# Designing a nanobody against a DUF4262 protein

An aspartate at the end of a helix marks this site on a DUF4262 domain-containing protein from Actinomycetes, with small nonpolar residues and a strand nearby. All structures and binding effects here, however plausible, are computed predictions rather than measurements.

Target sequence: MFDITDAELAWLDQEDAHVAEMIRRHGVYITYVGGACSMPGCACAEAGESPAFGYTAGLFGIGHPELAITGVSMNTAGQVLNEVAAAVLDGAHLLPGMTLDAASMPRRISVQRVPNPAEIAFTANRHYHRPDRASVPLLQLVYADEKGRFPWDDGYALTPDAQPLPGQWRA

Starting nanobody: QVQLQESGGGLVQAGGSLRLSCVASGRKFREGNIVWFRQAPGKERKFVAAIVYTLTMYAESVKGRFTISRDNAKNTVHLQMNSLKPEDTAVYYCHSYRRPDGTPYWGKGTQVTVSS

The predicted pose of the binder on its target:
Amino acid sequence: MFDITDAELAWLDQEDAHVAEMIRRHGVYITYVGGACSMPGCACAEAGESPAFGYTAGLFGIGHPELAITGVSMNTAGQVLNEVAAAVLDGAHLLPGMTLDAASMPRRISVQRVPNPAEIAFTANRHYHRPDRASVPLLQLVYADEKGRFPWDDGYALTPDAQPLPGQWRA
Amino acid sequence: QVQLQESGGGLVQAGGSLRLSCVASGRKFREGNIVWFRQAPGKERKFVAAIVYTLTMYAESVKGRFTISRDNAKNTVHLQMNSLKPEDTAVYYCHSYRRPDGTPYWGKGTQVTVSS
């Protein structure tokens, strides 16, 4: 392993403290990863095979899986994850197979179990000190097309790459 | 103290519809957080639908058939049940709790019977 500089250690400590503070103050911290990036000189859009996605850290601390959403903009991910997380913090408990109607998403949502949470929920697992074999659990919010069909339904209108499904992607 | 009263149950043929109501009363009513459960004879209570904050939620077994809504002016939450099946036969309960103490409030239930 490379030695970590004092500046890198300070930066990591600041990031950990920020995540912990957001969870303490708001009950949840939301991260968005990947997707199109307009920043000059940024290679994030070219970085690799991971899709654009948002996910939560903090819900595990109240006995609930973390949440993820793929195939949406940063603004949409933030709005939907904040709305659903607020409901969870207010007592909702989501289970795989449930459907949701959220004010911030005009399309019906299906709640799905993520089989590989250790490959996705890095911020949450770092915050809770979870090893890969005991990752925080993760649910994906899978949205329907304009006609209410999900990716596994006949006639689904979006391409397979538009919304990667649980078990088909990693961060 | 919050009191919950369910109504709207009854006997209906398969394919029919019913609309359940849950009316909440009391000075400490916490508007907006109502969960419907159902319990068939000899079975555990099972989640049906909820409205929490701005989010509505449905069990897989009722998706597309049931709709939960609220009427804030009357402190009432409704469960519209369409395309009813015999397996929907159960006592339906509304449930609410008040944060931060989390004290649960349950109604007495309303019977729904769906004949084939």

Numbering is sequential along each chain, not by an antibody scheme. All substitutions are in the binder, and each variant is made from the running best, initially the starting nanobody.

## Tyr53Asp/Leu55Tyr/Tyr97Asp

Problem: What do two CDR2 substitutions and one in CDR3 do?

Solution: Predicted affinity is far lower, and no reliable pose emerges. Originally, Tyr53 touches target Ala86, Tyr97 hydrogen-bonds to the target Gly91 backbone, and Leu55 nestles among target Val84, Ala87, Leu100 and Ala102. Crowding there, or added acids near an acidic surface, could be responsible.

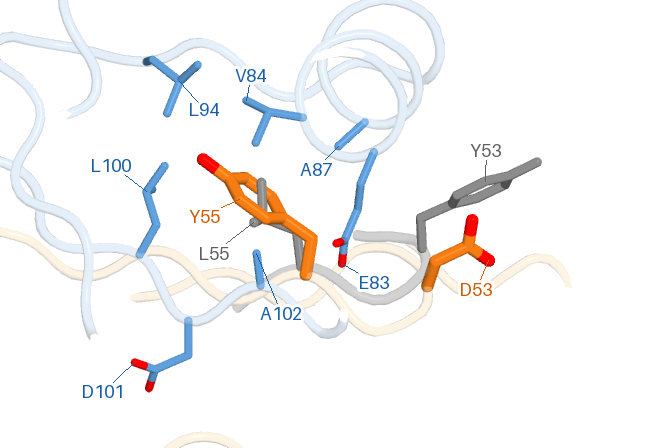
Leu55Tyr and Tyr53Asp overlaid on the earlier pose near target Val84, Ala87 and Leu100, with old side chains gray, new ones orange and target residues blue. Only one of the repeated predictions is pictured each time, with dashes for its possible hydrogen bonds; the discussion ignores those that don't recur across predictions.

## Thr54Ala

Problem: Does this CDR2 position need its hydroxyl?

Solution: Removing it is expected to hurt. The hydrogen bond to target Glu83 disappears, and neighboring Leu55 loses contact with target Ala87 and Leu100, suggesting that threonine helps seat the loop.

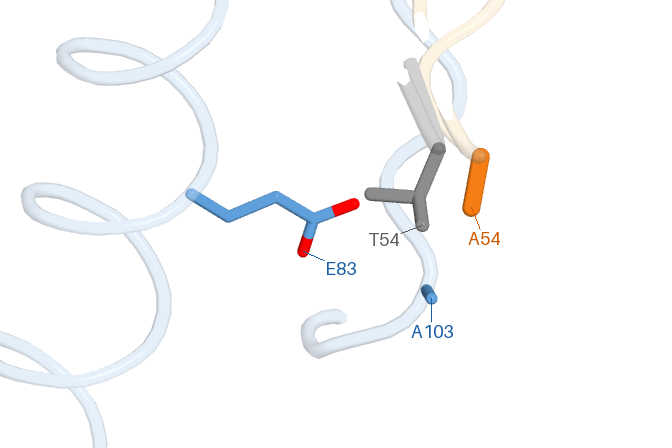
Thr54Ala with target Glu83 and Ala103.

## Lys28Thr/Thr56Lys/Met57Ile

Problem: How does one CDR1 substitution fare with two in CDR2?

Solution: The variant scores above the start and becomes the running best. Lys56 keeps the backbone hydrogen bond to target Asp101 and also lies against that residue, where positive charge may help. Ile57 retains target Leu94 and Leu100 but gives up Ala92. Position 28 makes no lasting contact either way, and individual contributions are unresolved.

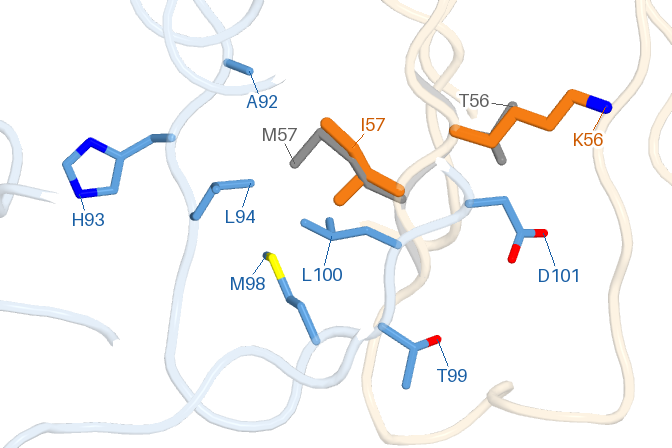
Met57Ile and Thr56Lys with target Leu94, Leu100 and Asp101.

## Val52Ile

Problem: What does an extra carbon do here in CDR2?

Solution: Predicted affinity is about the same, so valine stays. Both side chains touch target Ala87 and Ala92. Binder Tyr53 gains a hydrogen bond to target Asp90 without evident benefit.

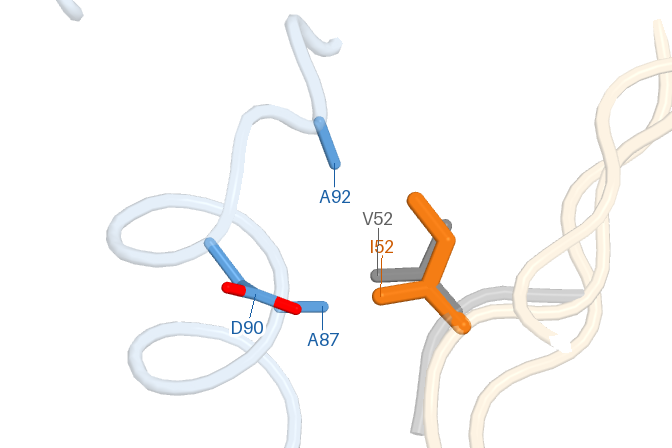
Val52Ile with target Ala87, Asp90 and Ala92.

## Leu55Thr/Ile57Ala/Arg99Tyr

Problem: What follows from smaller CDR2 residues and an aromatic in CDR3?

Solution: The variant scores far below the running best, with no dependable pose. Leu55 and Ile57 had both covered target Leu100, while Arg99 touched target Asp90. Lost nonpolar packing is a plausible cause, though not an isolated one.

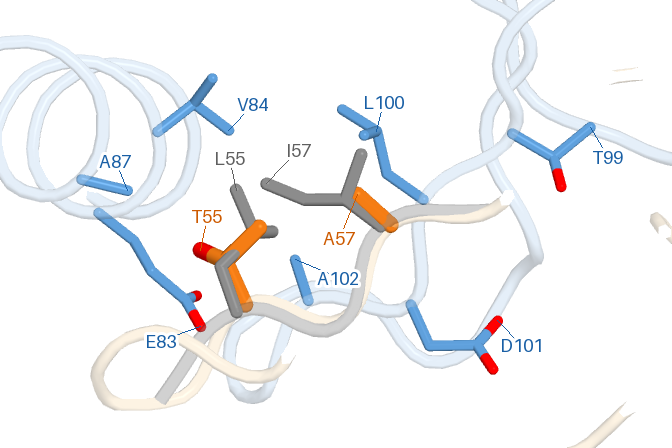
Leu55Thr and Ile57Ala overlaid on the earlier pose near target Val84, Ala87 and Leu100.

## Thr54Ser

Problem: Does threonine's methyl group matter?

Solution: Its removal is computed to be neutral, and Thr54 stays. Serine preserves the hydrogen bond to target Glu83, and binder Tyr53 gains one to target Asp90. Set beside alanine, this suggests that the hydroxyl matters more than the methyl.

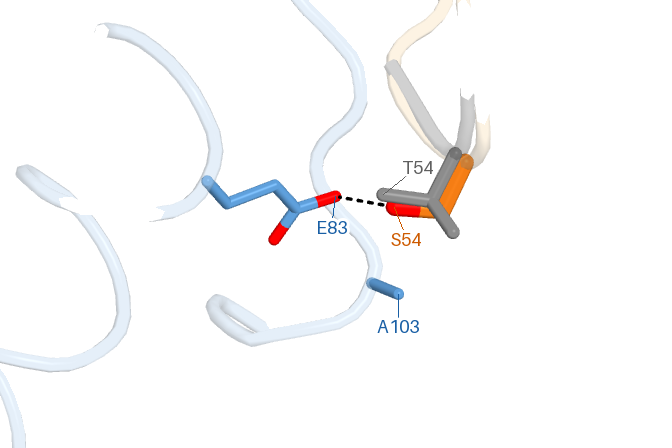
Thr54Ser with target Glu83 and Ala103.

## Leu55Arg

Problem: Can this CDR2 position take a charge?

Solution: Arginine is computed to be strongly unfavorable, leaving no reliable pose. Leucine's target partners, Val84, Ala87, Leu100 and Ala102, are all nonpolar, so burying a long, charged side chain there is probably costly.

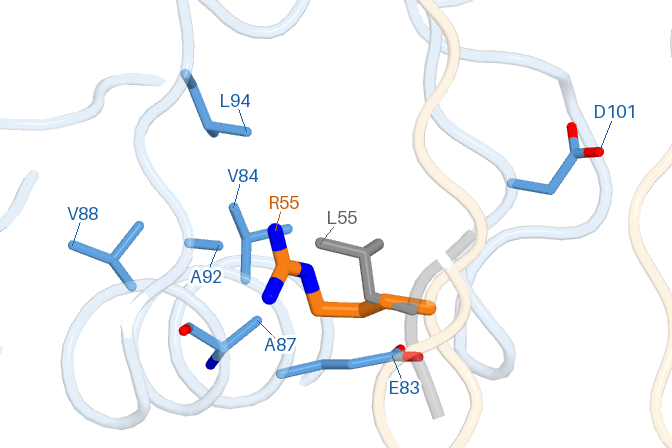
Leu55Arg overlaid on the earlier pose near target Val84, Ala87 and Leu94.

## Tyr53Leu

Problem: How does an aliphatic side chain compare with this CDR2 ring?

Solution: Predicted affinity is higher, making this the running best. Tyr53 had no persistent contact in the preceding design, whereas leucine rests against target Ala86 and Asp90. Its compact shape seems to suit the helix surface.

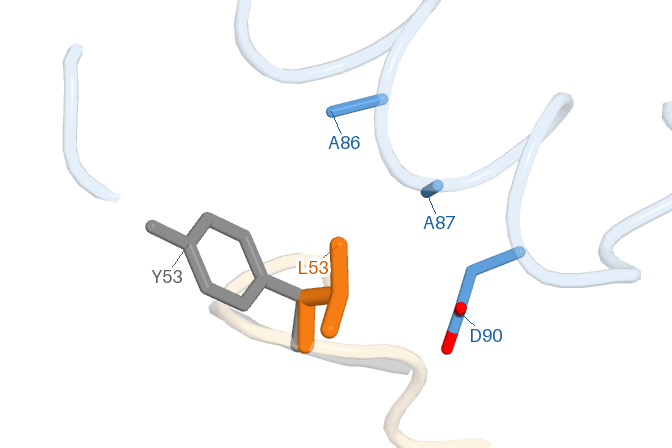
Tyr53Leu with target Ala86, Ala87 and Asp90.

## Val52Ile

Problem: How does isoleucine fare now that Leu53 is its neighbor?

Solution: It scores level with the running best and is not kept. Both residues touch target Ala87, Asp90 and Ala92. A salt bridge from binder Arg99 to target Asp90 appears without a net gain.

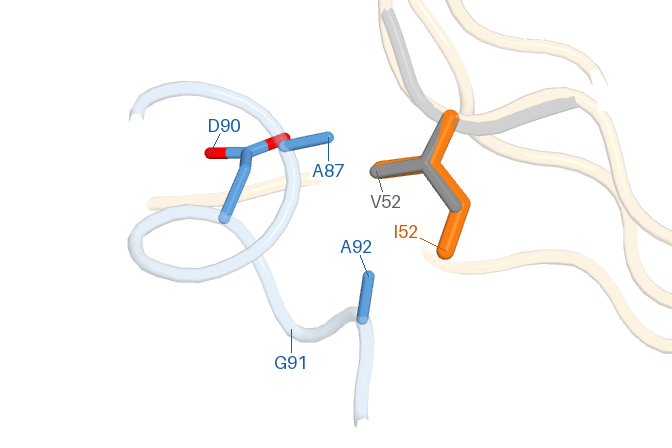
Val52Ile with target Ala87, Asp90, Gly91 and Ala92.

## Tyr97Arg

Problem: What does another positive charge in CDR3 do?

Solution: It is expected neither to help nor to hurt, so Tyr97 stays. Tyrosine's hydrogen bond to the target Asp90 backbone is lost, and arginine finds no stable partner. Binder Arg99 gains a salt bridge to that aspartate, perhaps compensating.

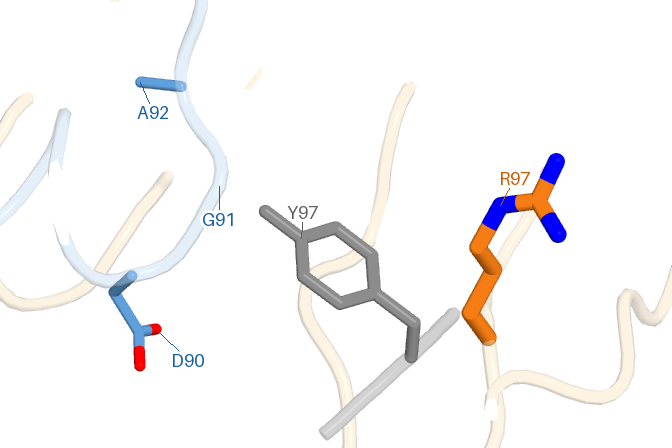
Tyr97Arg with target Asp90, Gly91 and Ala92.

## Val52Ala/Thr54Asn/Ile57Met

Problem: What happens when these CDR2 positions change together?

Solution: Predicted affinity is far lower. Ala52 only grazes target Ala87 and Ala92, Asn54 loses the bond to target Glu83, and binder Asn33 loses its bond to target Asp90. Binder Lys56 and Glu60 also shed contacts. Met57 recovers its original partners, so the other substitutions are likelier causes.

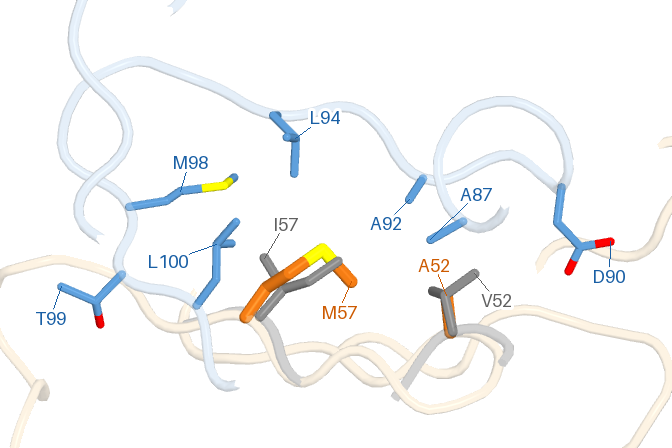
Ile57Met and Val52Ala with target Ala87, Ala92, Leu94 and Leu100.

## Val52Ile/Tyr97Lys/Arg99Lys

Problem: How do CDR3 lysines combine with isoleucine in CDR2?

Solution: The combination is computed to be neutral and is set aside. Ile52 keeps valine's contacts, Lys97 loses the hydrogen bond to the target Asp90 backbone, and Lys99 forms a salt bridge with that aspartate. Gain and loss may cancel.

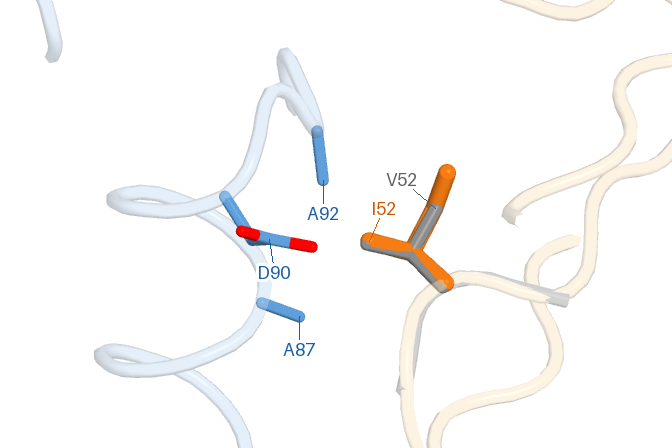
Val52Ile with target Ala87, Asp90 and Ala92.

## Arg99Val

Problem: Does this CDR3 position need its charge?

Solution: Predicted affinity is essentially unchanged, and Arg99 stays. Valine also touches target Asp90, while binder Tyr97 gains contact with target Gly91. The charge appears dispensable.

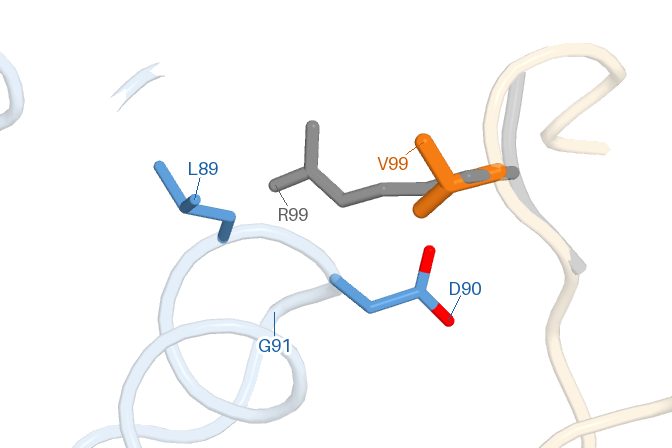
Arg99Val with target Leu89, Asp90 and Gly91.

## Leu53Phe/Lys56Asn/Arg99Gln

Problem: What comes of adding a ring and removing two positive charges?

Solution: The variant scores below the running best. Phe53 adds contact with target Ala87, but binder Val52 loses target Asp90 and Ala92. Asn56 keeps only the backbone bond to target Asp101, and Gln99 still touches target Asp90. As valine is tolerated at 99, the CDR2 changes seem likelier causes.

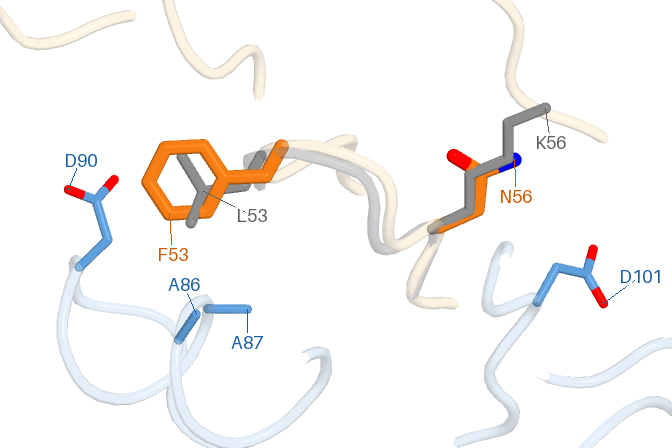
Leu53Phe and Lys56Asn with target Ala86, Asp90 and Asp101.

## Thr54Tyr/Lys56Tyr/Ala59Leu

Problem: How does CDR2 respond to bulkier residues?

Solution: The variant scores about even with the running best and is not adopted. Tyr54 loses the hydrogen bond to target Glu83, Tyr56 keeps lysine's contacts with target Asp101, and Leu59 loses alanine's faint touch on target Met98. The contacts do not explain why losing that bond is tolerated here.

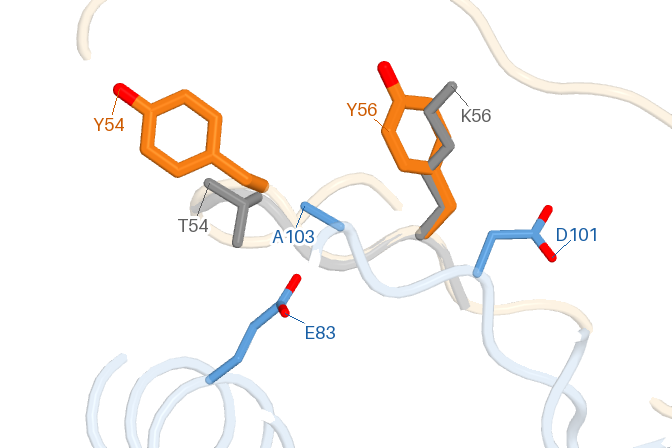
Lys56Tyr and Thr54Tyr with target Glu83, Asp101 and Ala103.

## Leu55Met

Problem: Can a flexible nonpolar side chain replace this leucine?

Solution: The swap is computed to be neutral, so leucine stays. Methionine misses target Ala102 but holds Val84, Ala87 and Leu100, consistent with a need for medium-sized hydrophobic residues.

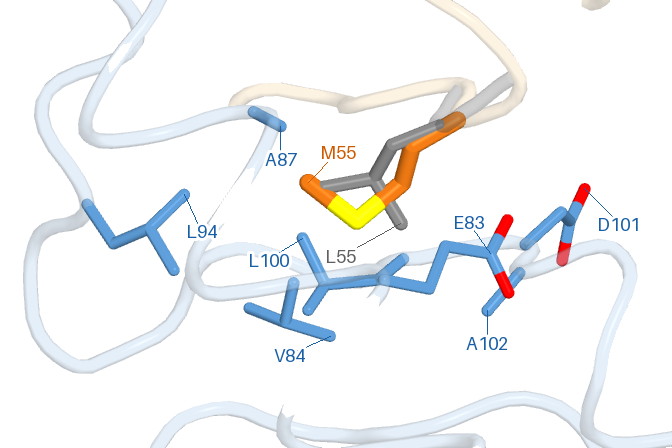
Leu55Met with target Val84, Ala87, Leu100 and Ala102.

## Asn33Lys

Problem: What does lysine do at this CDR1 position?

Solution: It is expected to hurt. Asparagine hydrogen-bonds to target Asp90, but lysine bonds to the target Gly91 backbone instead, and binder Tyr97 loses its bond to the Asp90 backbone. Side-chain length probably matters more than opposite charge.

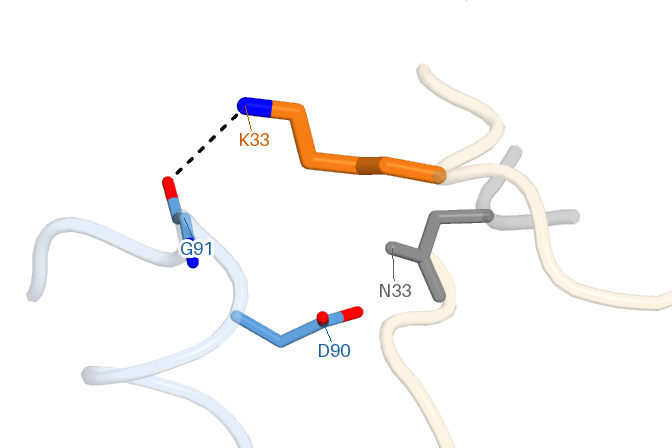
Asn33Lys with target Asp90 and Gly91.

## Val52Glu/Leu53His/Tyr58His

Problem: How do an acid and two histidines fare in CDR2?

Solution: Predicted affinity is far lower. Glu52 brings negative charge close to target Asp90, and His53 scarcely reaches that residue, although His58 keeps the backbone bond to target Thr99. Binder Asn33 loses its hydrogen bond, and Leu55 loses target Ala87 and Leu100. Repulsion may contribute to this loosening.

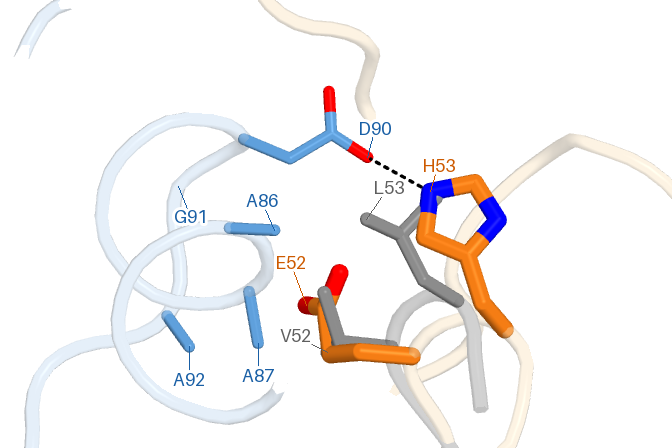
Val52Glu and Leu53His with target Ala86, Ala87 and Asp90.

## What this target wants from a binder

The overall best carries Lys28Thr/Tyr53Leu/Thr56Lys/Met57Ile. It scores far above the start, with a confidently predicted interface.

Final nanobody: QVQLQESGGGLVQAGGSLRLSCVASGRTFREGNIVWFRQAPGKERKFVAAIVLTLKIYAESVKGRFTISRDNAKNTVHLQMNSLKPEDTAVYYCHSYRRPDGTPYWGKGTQVTVSS

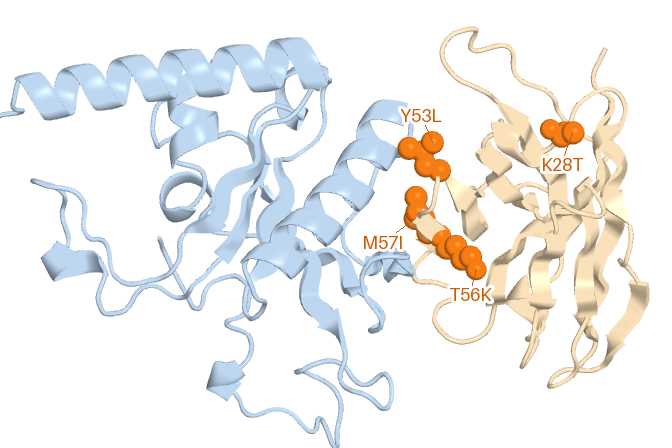
The final complex, with the target pale blue, the binder pale orange and side chains that differ from the start as orange spheres.

The predictions favor a largely nonpolar CDR2: valine or isoleucine at 52 and leucine at 53 against the helix, leucine or methionine at 55 between helix and strand, and a hydrophobic residue such as Ile57 on target Leu94 and Leu100. Binder positions 56 and 58 make backbone hydrogen bonds to target Asp101 and Thr99, with lysine or tyrosine at 56 adding contact. Framework residues Phe47, Glu60 and Lys63 also touch that strand but remain untested.

Among polar contacts, the predictions favor Asn33 facing target Asp90 and a small hydroxyl residue at binder 54 facing target Glu83, although tyrosine is tolerated at 54 in one combination. CDR3 positions 97 and 99 are more permissive, and salt bridges from 99 bring no net predicted gain.

The predictions argue against arginine at binder 55, lysine at 33 and alanine at 54. Less certainly, because the evidence comes from combined substitutions, they disfavor shrinking the nonpolar CDR2 side chains or placing acids near target Asp90.